# Learning an Interface by Substitution: A Minibinder on a DUF6984 Domain

The surface covered here is a strand on the target, the loops beside it, and a histidine from a nearby helix. It mixes greasy side chains, exposed backbone and a few charged groups. The target is a DUF6984 domain-containing protein from the Rhizobium/Agrobacterium group, and the sequence shown may be one domain of it. The binder is a 64-residue minibinder. Everything below, structures and outcomes alike, was computed by a structural model and not measured; the effects are plausible but untested.

Target sequence: MTVIWRELTAAERQIIQRLVRHASHGNIPATWDSEHYRAAEIDAFGSIRLRPRDKADLAAGAAARPVASAYFDDKEKPDPYGPLVDIILFEAAGVLCELQICRSDGGAILREIEADGIFLITCYEQHG

Starting binder sequence: NIEAYLKYYFAKKYGLDIEVEQLEDGEFKIKTPNGIKIVVPPTKDPEIIEYIIKRLELKLKKLQ

Backbone model:
């Protein structure tokens, strides 16, 4: 299996930046700076695995936990009962590890996800 | 505006005075009964308010 590590797209960077800004309450840790990550595509929905450019920050074996999530409505006209795109950003041991993207019904995403269109950003509290 | 509606809604339905934090970009953050914080866009459009409320209620069910 060949994993291709690429630079984040502008859209991916903007989505991650917005999520981490809210999850950090405006004080973004250096380990959540999207400029320090590369991406590997996981699936056809646009999910990506994240890896820091400096391999010394990898946390082998740590359990992934959500940092933040949001919705995106991929339909041109809002439908309060239709499926939404779920966007979830994960971290493990303080290092970002995955941006998961899927539509709640498992269907194909109908339009490009826009960082300004994500809503109901949910910030998960860090216990400890 | 949706902030006033949410405060009224939670006070009436749950008897709770929810915490609301105004954000610099015009959005605001509410703290749910479970301690999770959710960012809500500002709007005065009744259709968008109804849409956001429906989606917020569904999200709160999932977080239970």
């Amino acid at each position: 299996m060949t994993v291709i590590w690429r630079e984040l797209t502008a859209a991916e960077r903007q989505i991650i930046q917005r999520l981490v800004r809210h999850a950090s309450h405006g004080n973004i840790p250096a380990t959540w700076d999207s400029e320090h990550y590369r991406a590997a595509e996981i699936d056809a929905f646009g999910s990506i695995r994240l890896r820091p450019r400096d391999k010394a920050d990898l946390a082998a074996g740590a359990a992934a936990r959500p940092v933040a999530s949001a919705y995106f409505d991929d339909k041109e006209k809002p439908d309060p009962y239709g499926p939404l795109v779920d966007i979830i950003l994960f971290e493990a041991a303080g290092v970002l590890c995955e941006l998961q993207i899927c539509r709640s019904d498992g269907g194909a995403i109908l339009r490009e996800i826009e960082a300004d269109g994500i809503f109901l950003i949910t910030c998960y509290e860090q216990h400890g | 505006n949706i902030e006033a509606y949410l405060k009224y809604y939670f006070a009436k339905k749950y008897g709770l005075d929810i915490e609301v934090e105004q954000l610099e970009d015009g959005e605001f953050k509410i703290k749910t009964p479970n301690g999770i914080k959710i960012v809500v866009p500002p709007t005065k459009d009744p259709e968008i308010i109804e849409y956001i409320i429906k989606r917020l209620e569904l999200k709160l069910k999932k977080l239970q």

The starting binder met this surface with two elements. Its strand 3 ran alongside the target's strand: Lys37 and Val39 paired backbone to backbone with the target's Cys123 and Ile121, while Ile38 packed against the target's Leu120. Its helix 2 lay over the target's loops, with Tyr51, Lys54 and Arg55 around Pro80 and Lys59 reaching Tyr71 and Thr122. From strand 2, Glu27 formed a salt bridge with the target's Arg18. In each round, swaps were made on the working design, meaning the best design so far, and were kept only if the prediction improved.

## Round 1: E27K and I38D

Two strand positions changed. Glu27 held its salt bridge with the target's Arg18, and Ile38 packed on the target's Leu120. The swaps put a positive charge at the first position and a negative one at the second.

Predicted affinity decreased greatly, and the working design stayed as it was. The model gave no reliable placement for the new side chains. A likely reason is charge: Lys27 would face Arg18 with like charge, and Asp38 would offer a charged group to a greasy leucine. The two effects cannot be separated.

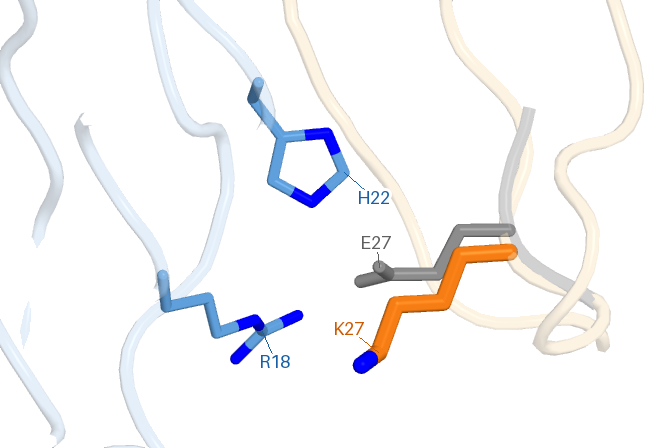
Close-up of E27K, laid onto the earlier design's pose, with the old side chain in gray, the new one in orange and the target's Arg18 and His22 in blue. Dashes in these pictures mark polar contacts in a single prediction; the discussion ignores those that don't recur across predictions.

## Round 2: K37L, Y51H, R55V and K59I

Lys37, on strand 3, packed on the target's His25 and paired through its backbone with Cys123. The other three positions lie on helix 2. Tyr51 hydrogen-bonded to the target's Asp73 and packed on Pro78, Asp79, Pro80 and Phe119. Arg55 bonded to the loop backbone at Asp79, Pro80 and Gly82, though it also sat near the like-charged Lys75. Lys59 bonded to Ser69 and Thr122.

The result was a large predicted loss, so none of the swaps was kept. Where the new side chains would sit remained unclear. Together they removed much of the binder's polar reach, which may have mattered, but no single swap can be blamed.

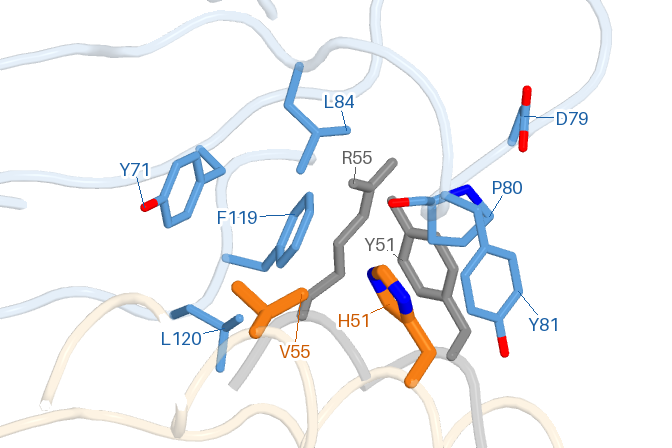
Close-up of R55V and Y51H beside the target's Tyr71, Asp79, Pro80, Tyr81, Leu84, Phe119 and Leu120.

## Round 3: I38V and Y51K

Ile38 still packed on the target's Leu120, and Tyr51 still combined its hydrogen bond to Asp73 with packing along the proline-rich loop. Valine is a slightly shorter greasy residue; lysine replaces an aromatic ring with a flexible charged chain.

Against the working design, predicted affinity fell by a large margin, and both swaps were dropped. The model could not settle the new contacts. Loss of the aromatic ring next to the target's prolines and Phe119 is a reasonable suspect, though I38V came along with it.

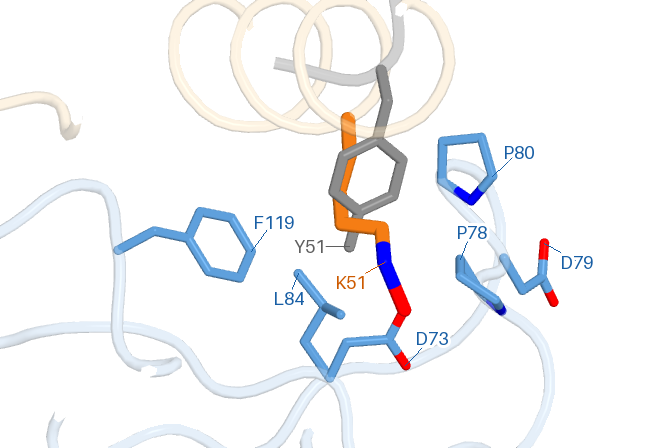
Close-up of Y51K beside the target's Asp73, Pro78, Asp79, Pro80, Leu84 and Phe119.

## Round 4: L23Y, V39A, Y51F and L58F

Leu23, on strand 1, only grazed the target's His22. Val39 packed on His22 and Ile121 and paired with Ile121 through its backbone. Tyr51 kept the role described above, and Leu58, on helix 2, had no steady contact. Y51F is the subtlest of the four, removing just a hydroxyl group.

This brought a predicted loss, plain but not among the largest, and the working design was unchanged. The new contacts could not be assigned with confidence. Alanine at 39 offers less greasy surface, and phenylalanine at 51 cannot make the tyrosine's hydrogen bond; either could have contributed.

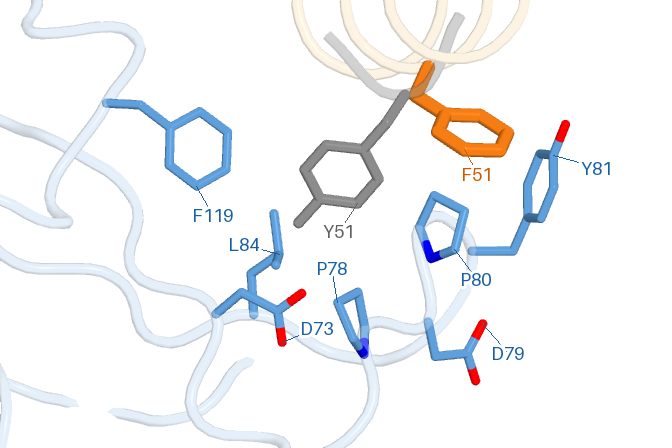
Close-up of Y51F beside the target's Asp73, Pro78, Asp79, Pro80, Tyr81, Leu84 and Phe119.

## Round 5: R55A

A single swap cut helix 2's Arg55 back to alanine. The arginine had bonded to the loop backbone at the target's Asp79, Pro80 and Gly82 and packed on Pro80, Leu84 and Phe119, while lying close to the positive Lys75.

Predicted affinity increased, and R55A was carried forward. Ala55 kept only its packing on the target's Phe119. Fewer contacts went with a better prediction, so the contact list alone does not explain the gain; relief from the like charge of Lys75 may be part of it.

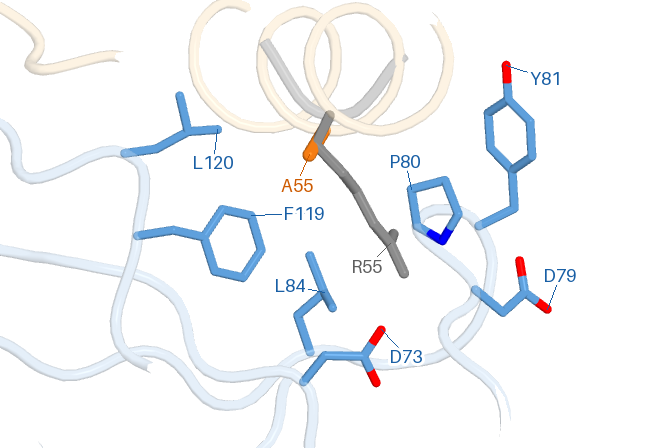
Close-up of R55A beside the target's Asp73, Asp79, Pro80, Tyr81, Leu84, Phe119 and Leu120.

## Round 6: L16I, V39I, L58R and K59R

Leu16, in a loop, had no steady contact with the target. Val39 packed on His22 and Ile121. Leu58 lightly touched Tyr71, Pro80 and Leu84, and Lys59 bonded to Ser69, Tyr71 and Thr122.

The four swaps together gave a predicted gain, and all were carried forward. Ile39 kept its packing and added a backbone bond to the target's Leu120. Arg58 bonded to the backbone of Pro80 and Gly82 and to Ser104, while Arg59 added a salt bridge with Asp86. Lys29 lost its bonds to His22 and His25, and Lys37 gained one to His25. The new polar and charged contacts on helix 2 probably helped, but the round does not divide the credit.

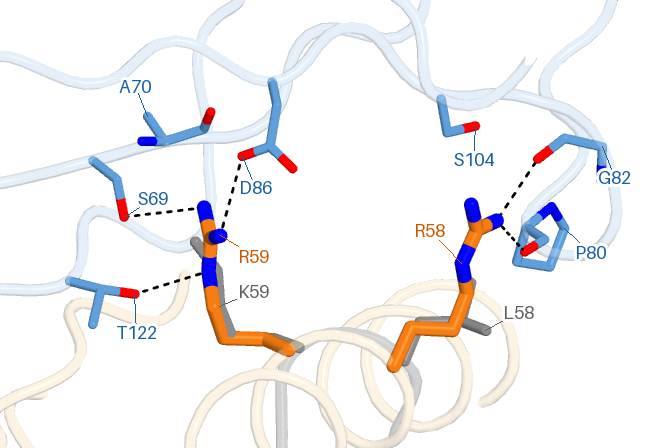
Close-up of K59R and L58R beside the target's Ser69, Ala70, Pro80, Gly82, Asp86, Ser104 and Thr122.

## Round 7: I52L

Ile52, on helix 2, lightly touched the target's Leu120. Leucine has the same number of atoms, with its branch one carbon further out.

The prediction was a large loss of affinity, and Ile52 stayed. Leu52 lightly touched both Phe119 and Leu120, while neighboring Ala55 lost its packing on Phe119. Such small shifts do not account for so large a drop.

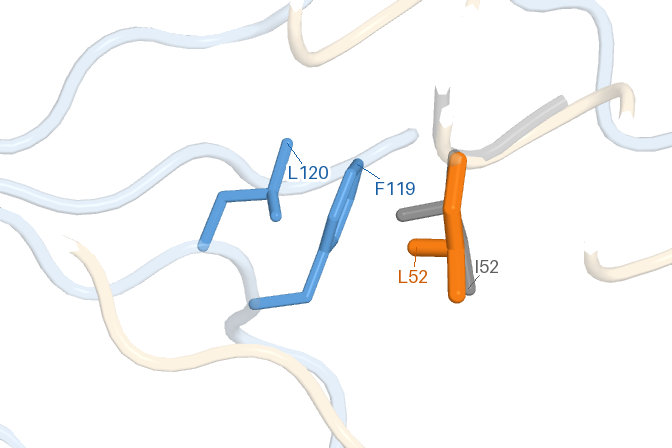
Close-up of I52L beside the target's Phe119 and Leu120.

## Round 8: A55W

Position 55 was tested alone again, this time going from alanine, which packed on the target's Phe119, to the largest natural side chain.

Predicted affinity decreased greatly, and Ala55 was retained. The model found no dependable position for the tryptophan. Its bulk is the likeliest problem, since the much smaller alanine had been accommodated here.

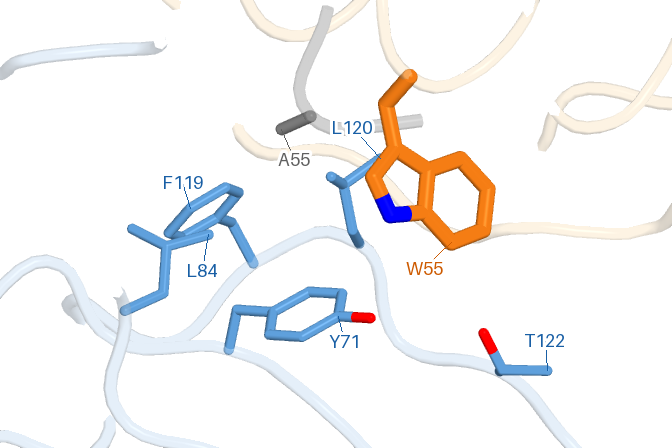
Close-up of A55W beside the target's Tyr71, Leu84, Phe119, Leu120 and Thr122.

## Round 9: E27T, I38K, A55M and K62F

Glu27 held its salt bridge with the target's Arg18. Ile38 now packed on both Leu120 and Thr122, and Ala55 on Phe119. Lys62, near the end of helix 2, formed a salt bridge with Asp86.

A large predicted loss followed, and nothing was carried forward. The variant's contacts could not be read reliably. E27T and K62F each remove a charge that had an opposite partner on the target, one plausible cause among several.

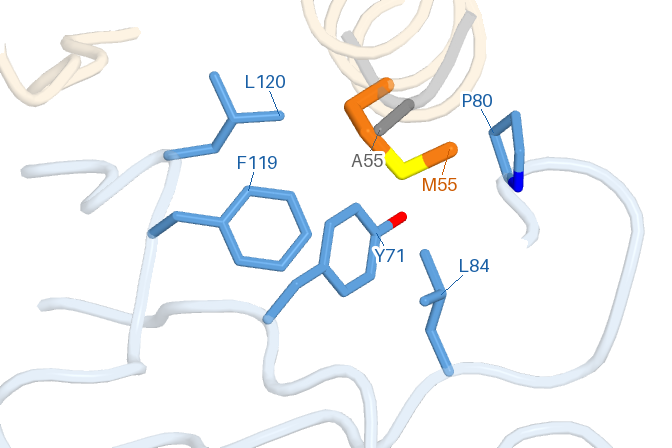
Close-up of A55M, laid onto the earlier design's pose, beside the target's Tyr71, Pro80, Leu84, Phe119 and Leu120.

## Round 10: I36W and L56V

Ile36, on strand 3, brushed the target's Thr122 and Cys123. Leu56, on helix 2, packed on Leu120.

Against the working design, the pair produced a large predicted loss and was set aside. Trp36 did pack on the target's Thr122 and Tyr124, and Val56 still packed on Leu120, but Ala55 lost its contact with Phe119. The larger tryptophan may have disturbed the fit, although the contacts do not settle the matter.

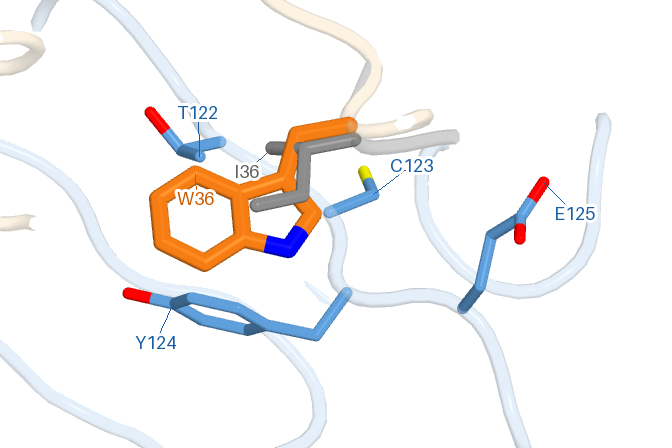
Close-up of I36W beside the target's Thr122, Cys123, Tyr124 and Glu125.

## Round 11: E27N, I39Q, K54Q and L56E

Glu27 paired with the target's Arg18, Ile39 packed on His22 and Ile121, Lys54 packed on Pro80 and Tyr81, and Leu56 packed on Leu120. The swaps made two greasy positions polar or charged and took the charge from two others.

Predicted affinity dropped by a large amount, leaving the working design in place. No trustworthy new contacts emerged. Polar Gln39 and charged Glu56 are poorly matched to the target's Ile121 and Leu120, which probably contributed.

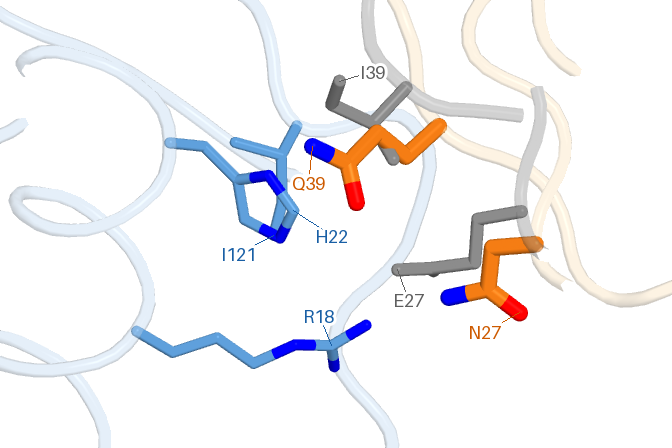
Close-up of I39Q and E27N, laid onto the earlier design's pose, beside the target's Arg18, His22 and Ile121.

## Round 12: I2F

Ile2 lies on helix 1 and had no steady contact with the target. The swap exchanged it for a larger, aromatic residue.

A predicted loss resulted, and Ile2 was kept. Phe2 did not contact the target either; the only recorded change was that Arg59 lost its packing on Thr122. Any effect must therefore be indirect, and the contacts do not reveal its cause.

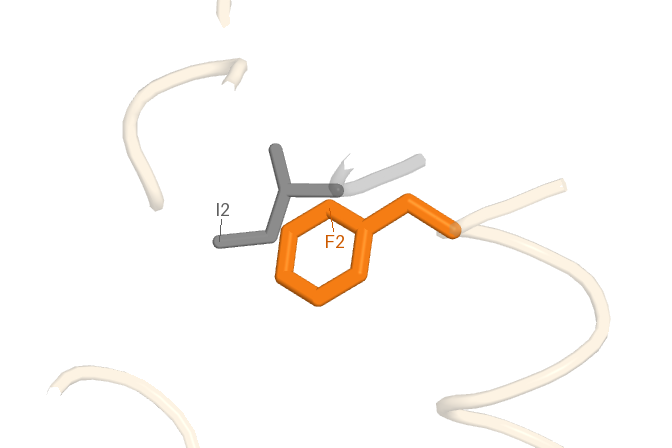
Close-up of I2F, where no target residue lies close enough to be drawn.

## Round 13: K29N, K37Q, I48E and A55Q

Lys29, on strand 2, lightly touched the target's His25. Lys37 bonded to and packed on His25 and paired with Cys123 through its backbone. Ile48 had no steady contact, and Ala55 packed on Phe119.

The prediction worsened greatly, and all four swaps were discarded. Gln37 kept the backbone pairing but lost His25. Gln55 gained packing on Tyr71 and Leu84 and a bond to the backbone of Pro80, yet these additions did not rescue the variant. Arg58 meanwhile lost its bond at Pro80. Weaker polar contact around His25 and Pro80 may have played a part.

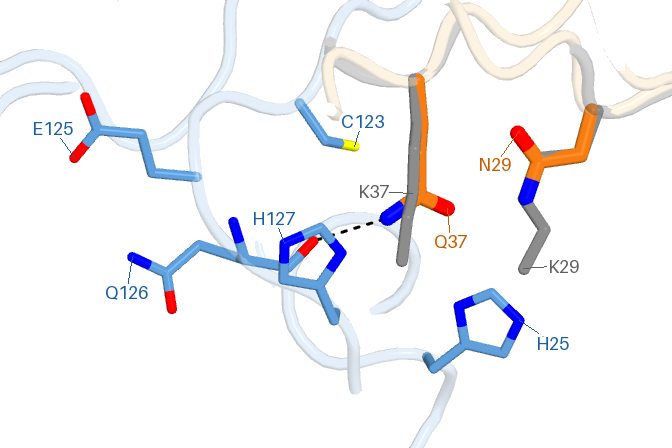
Close-up of K37Q and K29N beside the target's His25, Cys123, Glu125, Gln126 and His127.

## Round 14: L23F

Leu23, on strand 1, lightly touched the target's His22. Phenylalanine offers a larger, aromatic surface there.

On its own, this swap caused a large predicted loss and was not adopted. Phe23 did pack on His22, but Lys37 lost its packing on His25 and Leu56 its packing on Leu120. The added size may have gained one contact at the expense of others.

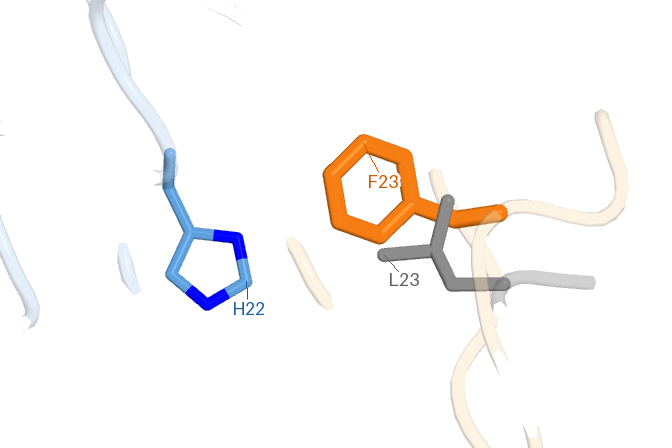
Close-up of L23F beside the target's His22.

## Round 15: I49R and K62E

Ile49, on helix 2, had no steady contact with the target. Lys62 formed a salt bridge with Asp86, and K62E reversed its charge.

Predicted affinity was essentially unchanged, so the working design stood. Arg49 still made no steady contact. Glu62 bonded to the target's Tyr71 but lay near the like-charged Asp86; Val40 gained packing on Leu120, and Glu27 lost its salt bridge with Arg18. These gains and losses may have roughly balanced.

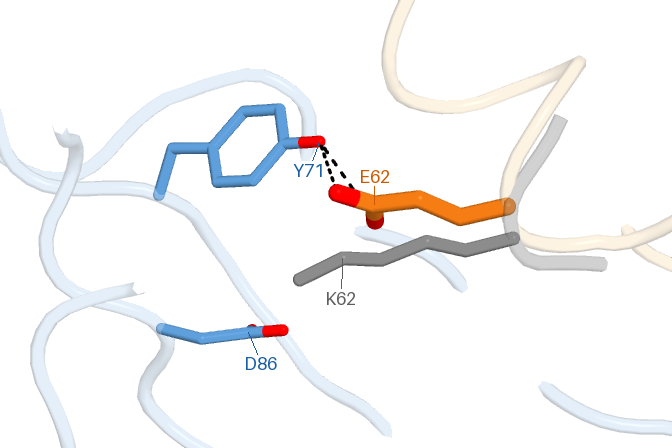
Close-up of K62E beside the target's Tyr71 and Asp86.

## Round 16: G35H, Y51I, I52R and A55V

Gly35, on strand 3, grazed the target's Glu125. Tyr51 bonded to Asp73 and packed along the loop to Phe119, Ile52 lightly touched Leu120, and Ala55 packed on Phe119.

This combination gave another large predicted loss and went no further. Its contacts could not be resolved. Isoleucine at 51 has neither the tyrosine's ring nor its hydroxyl, a probable handicap, but three other swaps were present.

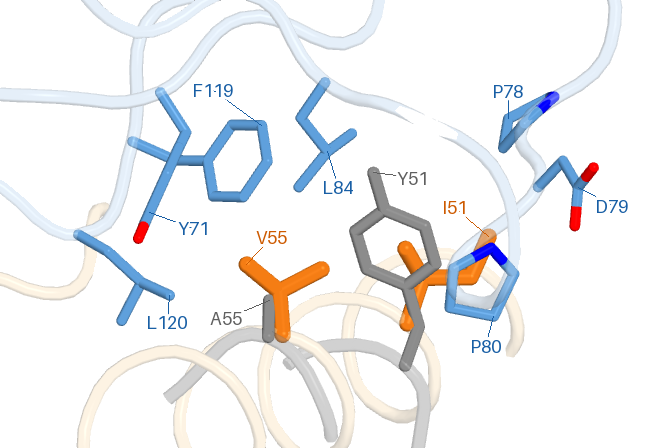
Close-up of Y51I and A55V beside the target's Tyr71, Pro78, Asp79, Pro80, Leu84, Phe119 and Leu120.

## Round 17: I39F and R59H

Ile39 packed on the target's His22 and Ile121. Arg59 bonded to Ser69, Tyr71 and Thr122 and formed a salt bridge with Asp86.

Predicted affinity increased, and both swaps were carried forward. Phe39 kept its earlier packing and added Cys123. His59 gave up Ser69 and Asp86 but still bonded to and packed on Tyr71 and Thr122. Elsewhere, Glu27 exchanged its Arg18 salt bridge for a bond to His22, and Ile36 packed on Tyr124. The broader greasy contact at 39 is a likely contributor, though its share cannot be isolated.

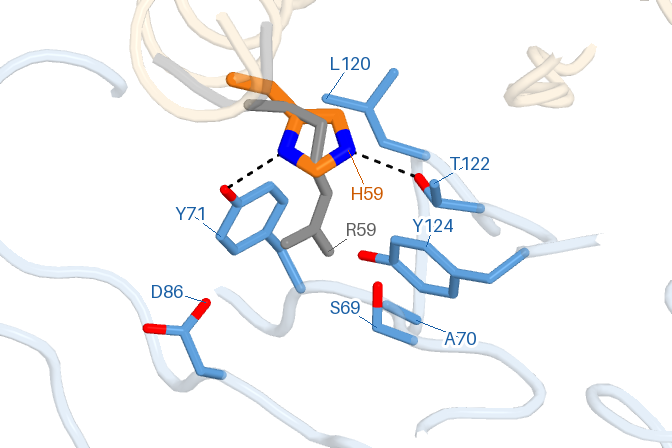
Close-up of R59H beside the target's Ser69, Ala70, Tyr71, Asp86, Leu120, Thr122 and Tyr124.

## Round 18: E27Q, I36M, F39W and R58Y

Glu27 now bonded to the target's His22, Ile36 packed on Tyr124, and Phe39 packed on His22, Ile121 and Cys123. Arg58 bonded to the backbone of Pro80 and Gly82.

The outcome was a large predicted loss, and the working design held. Gln27 had no steady contact, Trp39 lost its packing on Ile121, and Tyr58 packed on Tyr71 without the loop bonds. Lys37 also lost a salt bridge with Glu125. Losing Arg58's polar hold on the loop may be one reason among several.

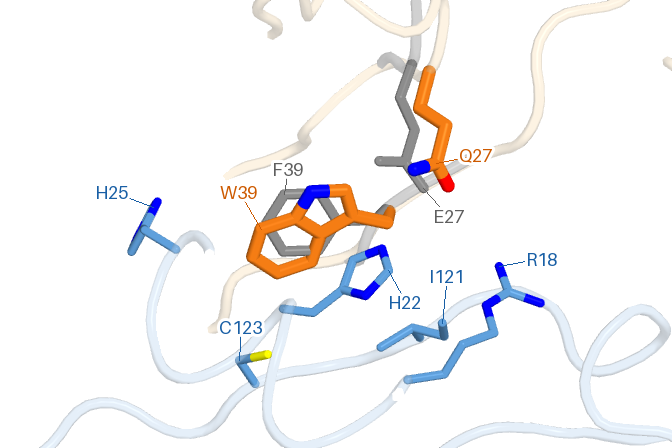
Close-up of F39W and E27Q beside the target's Arg18, His22, His25, Ile121 and Cys123.

## Round 19: P42N and H59R

Pro42, in a loop, had no steady contact with the target. His59 bonded to and packed on Tyr71 and Thr122; the swap restored the arginine carried before Round 17.

Predicted affinity decreased, and neither swap was kept. Arg59 recovered its bond to Ser69 and its salt bridge with Asp86, while Lys37 lost its salt bridge with Glu125. That lost charge pairing may have offset the regained one, but P42N could also have mattered.

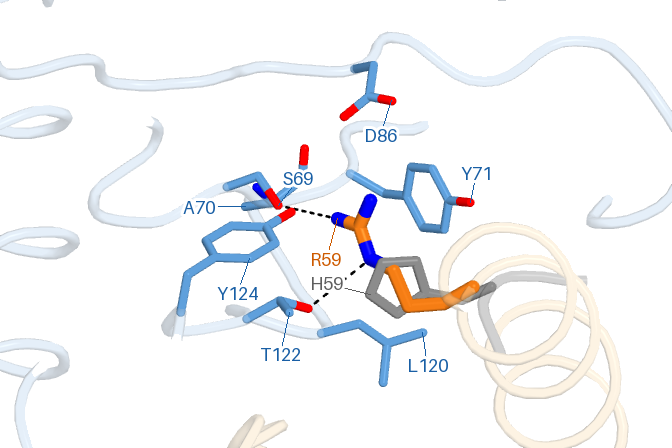
Close-up of H59R beside the target's Ser69, Ala70, Tyr71, Asp86, Leu120, Thr122 and Tyr124.

## The Best Design

The best design overall was the one reached in Round 17. It differs from the start by L16I, V39F, R55A, L58R and K59H, and shows a large predicted gain over it.

Final binder sequence: NIEAYLKYYFAKKYGIDIEVEQLEDGEFKIKTPNGIKIFVPPTKDPEIIEYIIKALERHLKKLQ

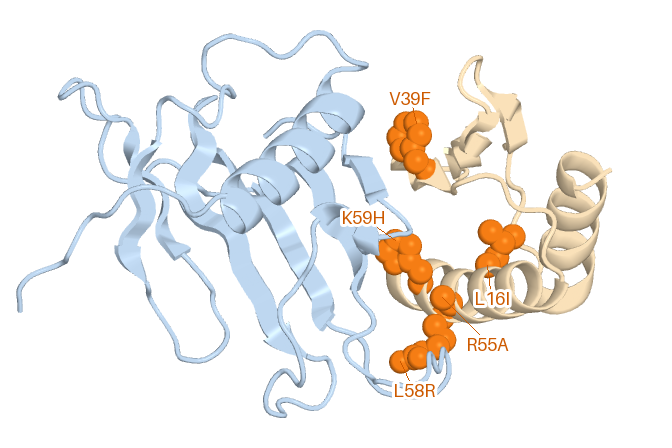
The whole final complex, with the target in pale blue, the binder in pale orange and the side chains that differ from the start as orange spheres.

## What This Target Wants from a Binder

The predictions favor a greasy strand 3 beside the target's strand. Position 39 appears to want a substantial greasy side chain: isoleucine and then phenylalanine arrived in improved designs, while alanine, glutamine and tryptophan came in losing ones, always with other swaps. Ile38 and Leu56 suit the area around Leu120, and the charged replacements tried there all accompanied losses. Lys37 adds contacts with His25 and Glu125.

On helix 2, Tyr51 is worth keeping for its ring and hydroxyl beside Asp73 and the proline-rich loop; four replacements all came in losing groups. Position 55 favors a small residue. Alanine improved on arginine and tryptophan failed, both in single-swap tests, and the larger residues tried in groups fared no better. Arg58 suits the loop backbone at Pro80 and Gly82. His59 suits Tyr71 and Thr122, and is tentatively preferred to arginine.

Glu27 is best left negative near Arg18 and His22, since every replacement came in a losing group. Lys62 pairs well with Asp86, though reversing its charge, alongside I49R, made no clear difference. The predictions also advise against enlarging Leu23 or reshaping Ile52, and they warn that even Ile2, away from the interface, is not free to change. Above all, a new contact is not automatically a gain: several variants added contacts and were still predicted to bind less well.